# Mutations in an antibody Fv modelled against CyaY

Target, the iron-sulfur cluster assembly protein CyaY of Haemophilus influenzae: MNIAEFHQNIEQVWQKIEEELENQGADVDCETQGSVFTITFDNRTQIVINKQEPLLELWIASKLGGFHFAFKNGDWVSNDGQRFWDCFVEACAAHGENVQF

Starting Fv: VH: QVQLVESGGGVVRPGRSLRLSCAASGFTFSSYDMNWVRQAPGKGLEWVAYIRYDGSEKYYRDSVKGRFTISRDDSKNTLYLQMNSLRTEDTAVYYCARLTGFNSGSPSSGDAFEVWGLGTTVTVSS VL: DIVMTQSPLSLSVTPGEPASISCRSSQSLQESNGFTWLDWYLQKPGHSPQLLIYLALIQFSGVPDRFSGSGSGTEYTLKISRVEAEDVGVYYCMQYLQPPRTFGQGTKLEIK

Folding the sequences together gives this model.
Amino acid sequence: MNIAEFHQNIEQVWQKIEEELENQGADVDCETQGSVFTITFDNRTQIVINKQEPLLELWIASKLGGFHFAFKNGDWVSNDGQRFWDCFVEACAAHGENVQF
Amino acid sequence: QVQLVESGGGVVRPGRSLRLSCAASGFTFSSYDMNWVRQAPGKGLEWVAYIRYDGSEKYYRDSVKGRFTISRDDSKNTLYLQMNSLRTEDTAVYYCARLTGFNSGSPSSGDAFEVWGLGTTVTVSS
Amino acid sequence: DIVMTQSPLSLSVTPGEPASISCRSSQSLQESNGFTWLDWYLQKPGHSPQLLIYLALIQFSGVPDRFSGSGSGTEYTLKISRVEAEDVGVYYCMQYLQPPRTFGQGTKLEIK
């Protein structure tokens, strides 16, 4: 995956998060600043998601801890086999929003 | 339950050796980078050593480099610190610590000390 | 090495009152991409340290909502909105922008 494809794949992640959180009625505020995407929940806690261009990685930080994902075969997966979207759903639940992705 | 339990501390004279162990349970030990952090009596926290989840990279603070060796045995879910040529300034409580759920492979990348052990005391005195 | 300087080194707080602990780094802990490589830890008396806040802002699981982190560049703050008796202990900031990971000298919080 080249750098342009990396950014395209990340853009799809941002778009999906914003669209689905809105469609599912989640009480959140989403903001992008540089390479960092921040989700602020009603309880004032945050999920922070970052694109790491030199590594071609997607990073998430939440109440559950921090995780790194690489793009493999159409999916964002961690070294131990976790899928980004499964991790994201669990993180949202820990922050008080039950969502499906 | 995620748990880290250190052992192997004791009282020794300068120049002697000790081997610390850290027994891990409740998580897939082989997936995590591990660290040792120490605390001298009445003092703050000080990072000591790091080992990558696959054992391929190790890093040490300058004051222990060449004297201490970090290692892991994934078949026993155990982290080790071999401490040779001990000095009085090595006197501390030693904690093992698991980084966050990352297999980052870097001692500085995005990782917090999410799980800490109970600590084992090393006293180096003449 | 990045030097971390905490202030105050100790404080006494009446239960229910706010507390604020500062941490200054010898260089910015903030990458151009927006992440800020700073953690806050609490060591309660007789216990090992526990993670409170990581990446300057993110509250770890099980940490009460009264704890919050803020700051940027070289200046960071841990706030406790209403101090409780269980909050006594020593608070440490730590940077992990670059090795070696380095801690502040600690701030002892006591109930008065």

The site is a stretch of the target's β-sheet and adjoining loops. Binder residues carry H: or L: for heavy or light chain, target residues have no prefix, and numbering is sequential along each chain. Every structure and binding outcome here is computed, with nothing measured.

At the start, L:Phe35 lies across Val36, Val48, Asn50 and Trp59, and L:Trp37 also meets Trp59. L:Tyr54 and L:Ile58 cover the strand around Ala61, while CDR-H3 reaches Phe67 and Asn79.

Round 1. The model carries H:G101F, H:F102L, H:G110K and L:F35A, which appear to impair binding. The CDR-H3 glycines sit close to Gly66, Phe67 and Trp59, and H:Phe102 rests on Phe67. The variant cannot be placed reliably. Crowding at the glycines, or alanine's failure to cover the Val36 and Trp59 patch, could explain the loss.

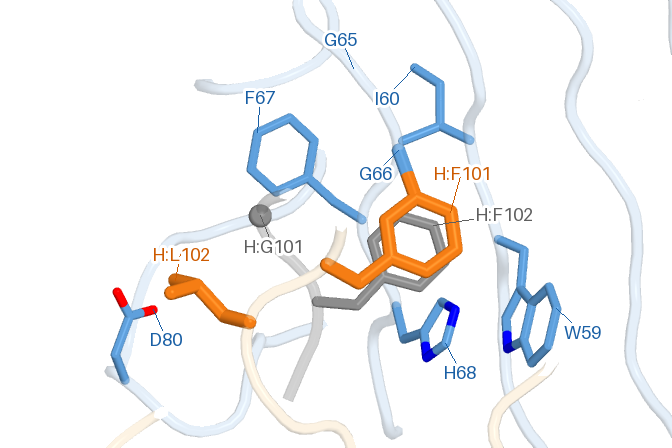
H:G101F and H:F102L, with old side chains gray, new ones orange and target residues blue, including Trp59, Gly66 and Phe67. Here and below, any dashes link polar atoms that lie close in one sampled model; the discussion ignores those that don't recur across predictions.

Round 2. Mutations: H:G101S, L:N33Y, L:Q59P and L:F60A; predicted binding call: weakened relative to the working design. L:Asn33 starts with a backbone hydrogen bond to Ser35, and both CDR-L2 residues graze Lys63. No dependable complex emerges. Proline may distort CDR-L2 while alanine strips it of an aromatic ring, but the effects cannot be separated.

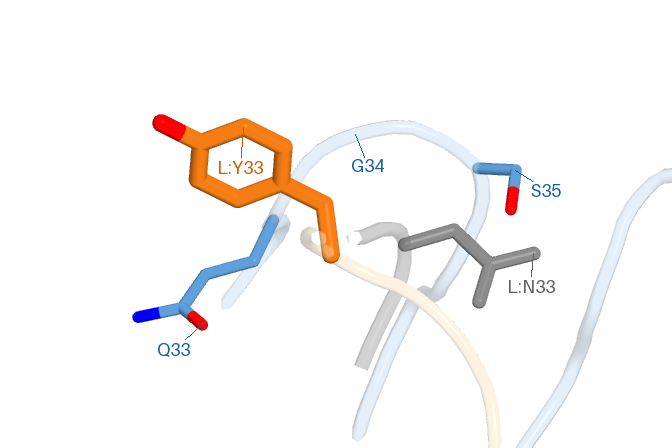
L:N33Y near target Gln33, Gly34 and Ser35, with the old binder overlaid on the new pose.

Round 3. Computed for H:N103S and L:I58V: tighter binding to the target. Serine gives up the asparagine's backbone hydrogen bond to Asn79, and valine keeps Val48, Ala61 and Ser62 while releasing Gln46. Neighbours compensate: L:Leu57 takes up Gln46, H:Phe102 meets Asn79 and H:Thr100 meets Gly66. The smaller side chains may let both loops settle onto the sheet. Both mutations enter the working design.

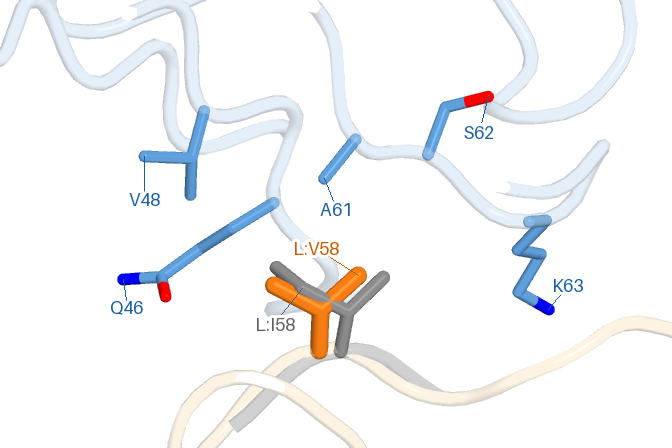
L:I58V among target Gln46, Val48, Ala61 and Ser62.

Round 4. For H:T100L, H:G101I, H:S103G and H:S109F, the predicted outcome is essentially no change in affinity. H:Ile101 trades a backbone hydrogen bond with Gly66 for packing against Gly66 and His68. H:Leu100 meets Gly65, H:Gly103 bonds to Asn79, and H:Phe109 finds no stable partner. Meanwhile H:Phe102 leaves Ser78 and Asn79, and H:Asp111 loses His68. Gains and losses seem to cancel, and nothing is kept.

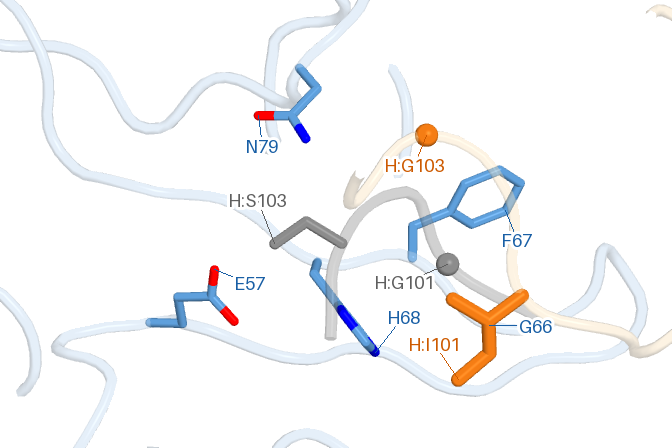
H:G101I and H:S103G beside target Gly66, His68 and Asn79.

Round 5. The binder with L:F35N and L:Y54V is a far weaker predicted hit than the working design. L:Phe35 covers a largely hydrophobic patch, which a polar amide probably suits poorly. Framework residue L:Tyr54 lies on Ala61 and Gly65 and hydrogen-bonds to the backbone of Ser62 and Gly65, and valine has neither its reach nor its hydroxyl. The variant's placement is uncertain, so either mutation could be responsible.

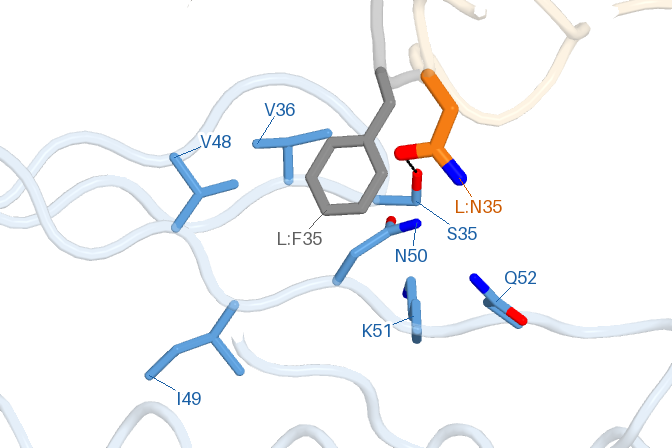
L:F35N with target Val36, Val48, Ile49 and Asn50.

Round 6. Introduce H:F102I and L:G34F, and predicted binding declines. Isoleucine retains Asn79 and Asp80 but loses Ser78, and the new CDR-L1 phenylalanine leans on Ser35. CDR-H3 picks up contacts with Gly65, His68 and Asn79, but H:Thr100 leaves Gly66, L:Leu57 leaves Gln46 and L:Phe60 leaves Gly65. The additions apparently do not repay this looser fit along the sheet.

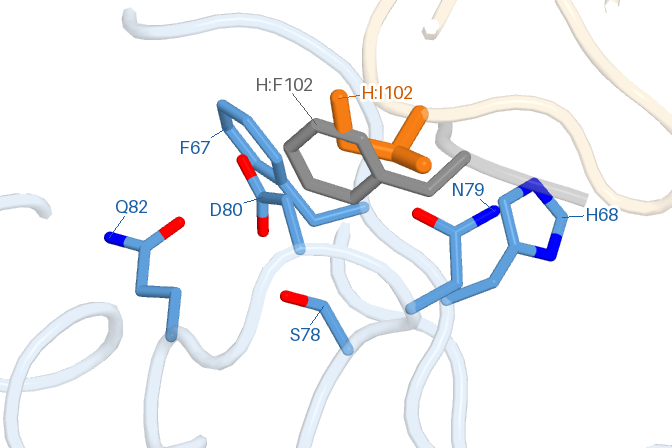
H:F102I beside target Ser78, Asn79 and Asp80.

Round 7. Modelled here are H:F102H, L:N33L and L:F60Q, which appear to impair binding severely. Beforehand, H:Phe102 lies along Ser78 to Asp80, L:Asn33 bonds through its backbone to Ser35, and L:Phe60 covers Gly65. The new contacts cannot be assigned with confidence. Replacing both phenyl rings with polar groups plausibly costs packing.

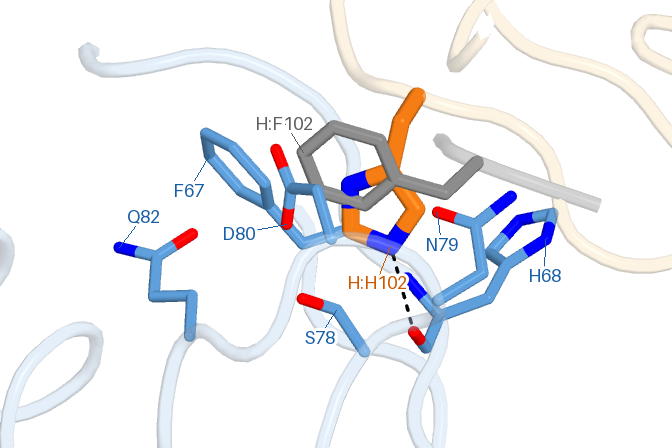
H:F102H with target Phe67, Ser78, Asn79 and Asp80.

Round 8. Mutations: H:S109L, L:Y54I and L:Q59A; predicted binding call: greatly weakened. H:Ser109 only brushes Trp59, and L:Gln59 skims Thr45, Ser62 and Lys63. Without a trustworthy pose the cause stays open, but L:Y54I is a likely contributor, since isoleucine, like valine, cannot reproduce the tyrosine's hydrogen bonds.

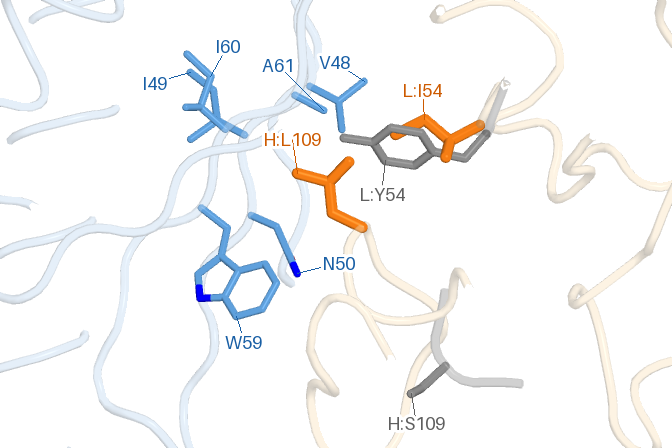
H:S109L and L:Y54I near target Val48, Trp59 and Ala61, with the old binder overlaid on the new pose.

Round 9. Computed for H:Y53Q and L:Q59L: much weaker binding. H:Tyr53 in CDR-H2 makes only marginal contact with Asn79, and L:Gln59 is similarly peripheral. The model finds no convincing placement, and these light contacts do not explain so large a drop.

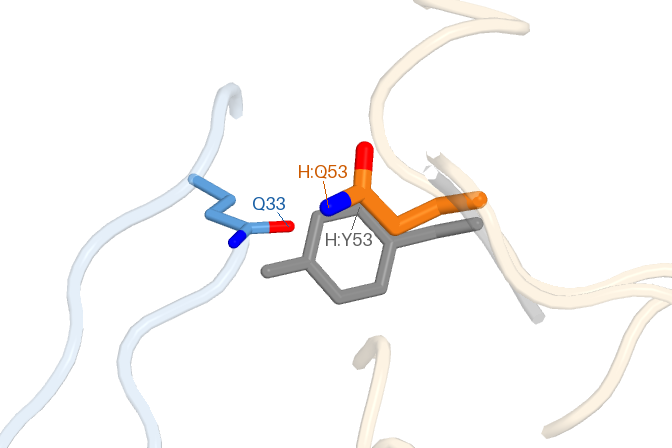
H:Y53Q and target Gln33, with the old binder overlaid on the new pose.

Round 10. For H:T100S and L:Y54H, the predicted outcome is a loss of affinity. Serine removes a methyl group from the residue resting on Gly66. Histidine keeps a flat ring but is probably too short to bond to Ser62 and Gly65 as tyrosine does. The modelled complex is too uncertain to confirm either reading.

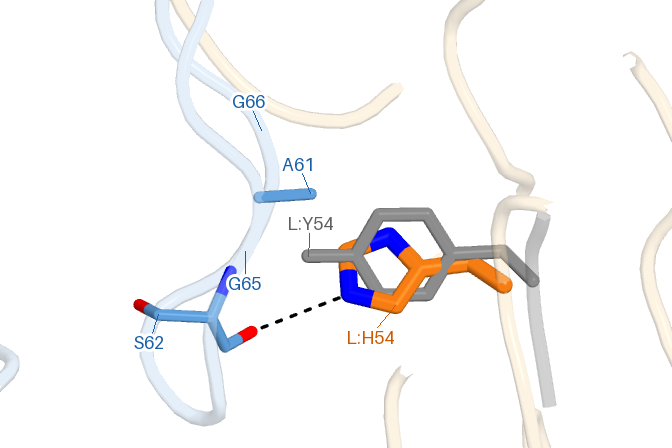
L:Y54H with target Ala61, Ser62, Gly65 and Gly66.

Round 11. The binder with H:F102Y, H:S103H and L:Q59W is predicted to be a far weaker hit than the working design. Each side chain grows: a hydroxyl is added near the Ser78 to Asp80 loop, an imidazole near Glu57 and His68, and an indole near Thr45 and Lys63. Crowding is a reasonable guess, though there is no reliable pose to test it against.

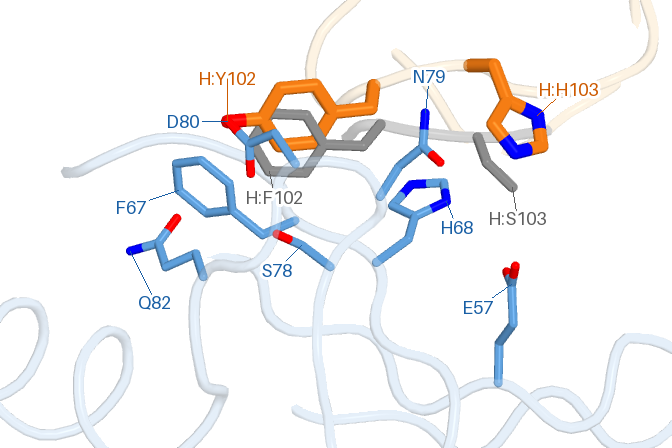
H:F102Y and H:S103H near target Glu57, His68, Asn79 and Asp80.

Round 12. Introduce L:N33Y, L:F35L and L:F60Y, and predicted binding improves. L:Tyr33 keeps a backbone hydrogen bond to Ser35 and reaches Pro54, a good partner for an aromatic ring. L:Leu35 releases Val48 and Ile49 but still covers Val36, Asn50 and Trp59, suggesting that a sizeable aliphatic side chain suffices. L:Tyr60 stays on Gly65, L:Gln59 gains a hydrogen bond to Lys63, and H:Thr100 loses Gly66. L:N33Y also belongs to the weaker set of round 2, so credit goes to the combination, which is carried forward.

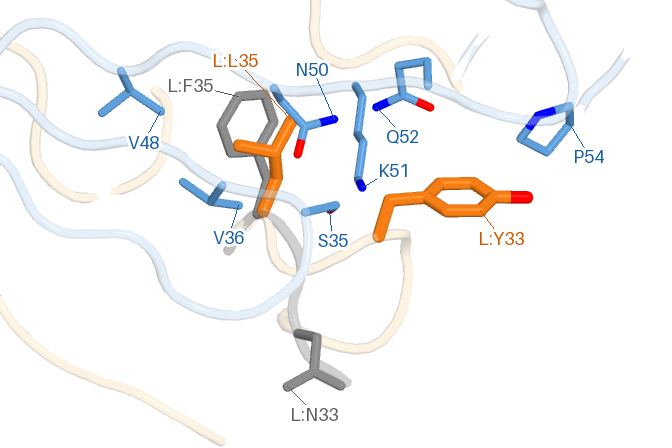
L:F35L and L:N33Y with target Ser35, Val36, Asn50 and Pro54.

Round 13. The model carries H:G110N and H:D111L, which appear to leave binding about the same. Asparagine lies against Trp59, which the glycine hardly reaches. Leucine cannot keep the aspartate's hydrogen bond to His68, and the H:Phe102 backbone loses its bond there too. The trade looks even, and the working design stands.

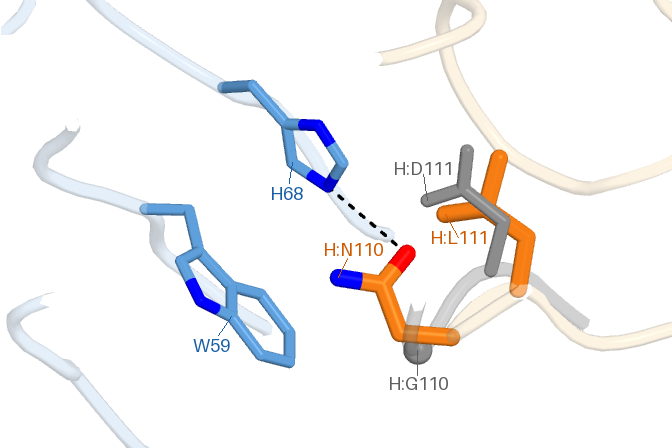
H:G110N and H:D111L beside target Trp59 and His68.

Round 14. Mutations: H:S31H, H:S104V and L:W37M; predicted binding call: weakened. The CDR-H1 histidine gains a hydrogen bond to Asp80, H:Val104 remains marginal, and light-chain contacts form at Asn43, Thr45 and Lys63. However, methionine loses the tryptophan's contact with Trp59, and L:Tyr33 loses its bond to Ser35. The aromatic packing may matter more than the gains at the rim.

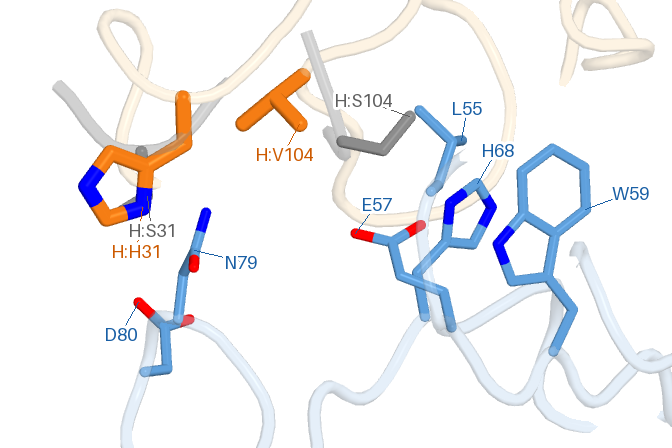
H:S104V and H:S31H with target Glu57, His68, Asn79 and Asp80.

Round 15. Computed for H:G110N, H:D111A, H:A112Y and L:R101Y: tighter binding. None of the new residues in CDR-H3 or CDR-L3 holds a lasting target contact, and the H:Asp111 bond to His68 disappears. The pose shifts, and H:Phe102 gives up His68 and Asp80 to lie against Trp59, Ile60 and Ala61, a more hydrophobic setting for its ring. L:Tyr33 loses its bond to Ser35. The benefit is probably indirect, through the shape of CDR-H3 or its fit against the light chain. The whole set is kept.

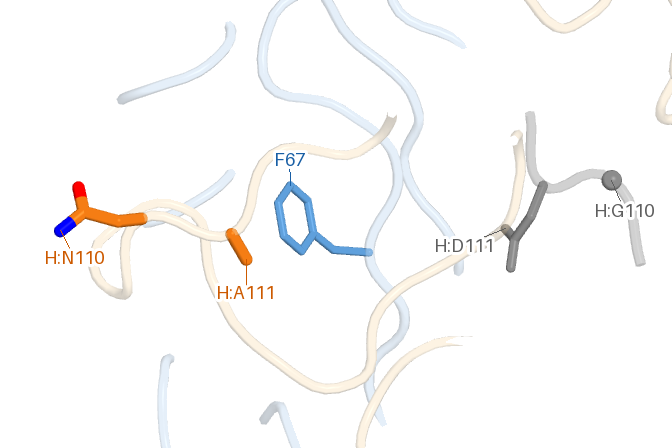
H:D111A and H:G110N with target Phe67, the old binder overlaid on the new pose.

Round 16. For H:F113R and L:Y60F, the predicted outcome is little or no change in affinity. Arginine abandons the phenylalanine's contact with Gly65 and Gly66, while either ring at L:60 merely skims Lys63 and Gly65. H:Ser104 gains hydrogen bonds to Ser78 and Asn79, H:Ser106 loses Asp80 and Gln82, and H:Phe102 exchanges Ile60 for His68. The loop seems to compensate, and neither mutation is kept.

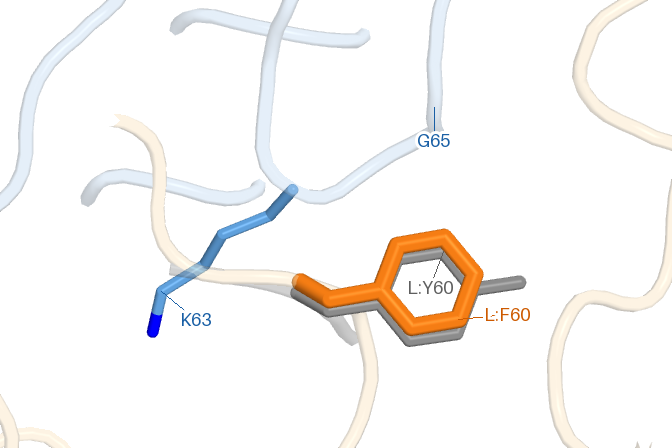
L:Y60F beside target Lys63 and Gly65.

The best design overall is that of round 15: VH: QVQLVESGGGVVRPGRSLRLSCAASGFTFSSYDMNWVRQAPGKGLEWVAYIRYDGSEKYYRDSVKGRFTISRDDSKNTLYLQMNSLRTEDTAVYYCARLTGFSSGSPSSNAYFEVWGLGTTVTVSS VL: DIVMTQSPLSLSVTPGEPASISCRSSQSLQESYGLTWLDWYLQKPGHSPQLLIYLALVQYSGVPDRFSGSGSGTEYTLKISRVEAEDVGVYYCMQYLQPPYTFGQGTKLEIK

It combines H:N103S, H:G110N, H:D111A and H:A112Y with L:N33Y, L:F35L, L:I58V, L:F60Y and L:R101Y. Its predicted binding is far better than that of the starting Fv, with moderate confidence in the modelled interface.

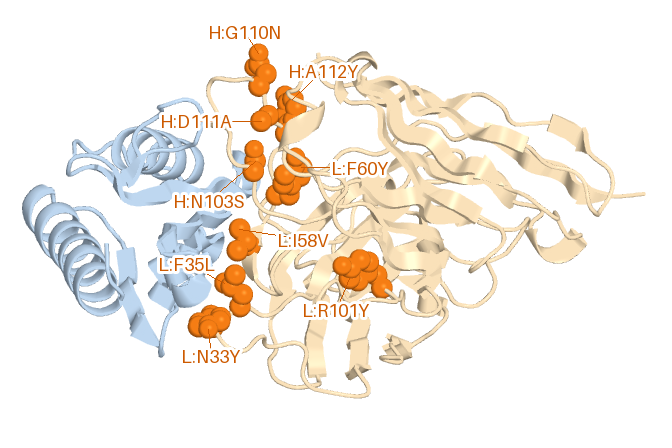
The whole final complex, with the target pale blue, the binder pale orange and side chains that differ from the start as orange spheres.

The predictions favor hydrophobic cover over CyaY's exposed sheet. H:Phe102 lies on Trp59, Ile60, Ala61, Gly66 and Phe67, with H:Pro107 against Leu64, Phe67 and Cys87. The light chain adds leucine or phenylalanine at L:35 and tryptophan at L:37 against Trp59, a compact valine at L:58 over Val48 and Ala61, and tyrosine at L:33 on Pro54. At L:54 the preference is tyrosine, which both packs and hydrogen-bonds to the target backbone.

Around this core, the models favor polar partners. Serines at H:103, H:104 and H:106 follow Gly66, His68, Asn79 and Asp80, bonding largely through their backbone. L:Glu31 bonds to Gln52, and Lys63 is held by L:Gln59, the L:Ser61 backbone and a salt bridge from L:Asp65.

The predictions argue against replacing H:Phe102, L:Tyr54, L:Gln59 or L:Trp37, and against a small or polar residue at L:35. Every such variant fares worse, although each carries other mutations too. A new contact alone does not ensure a predicted gain, and residues that lack target contacts deserve attention for how they may position CDR-H3.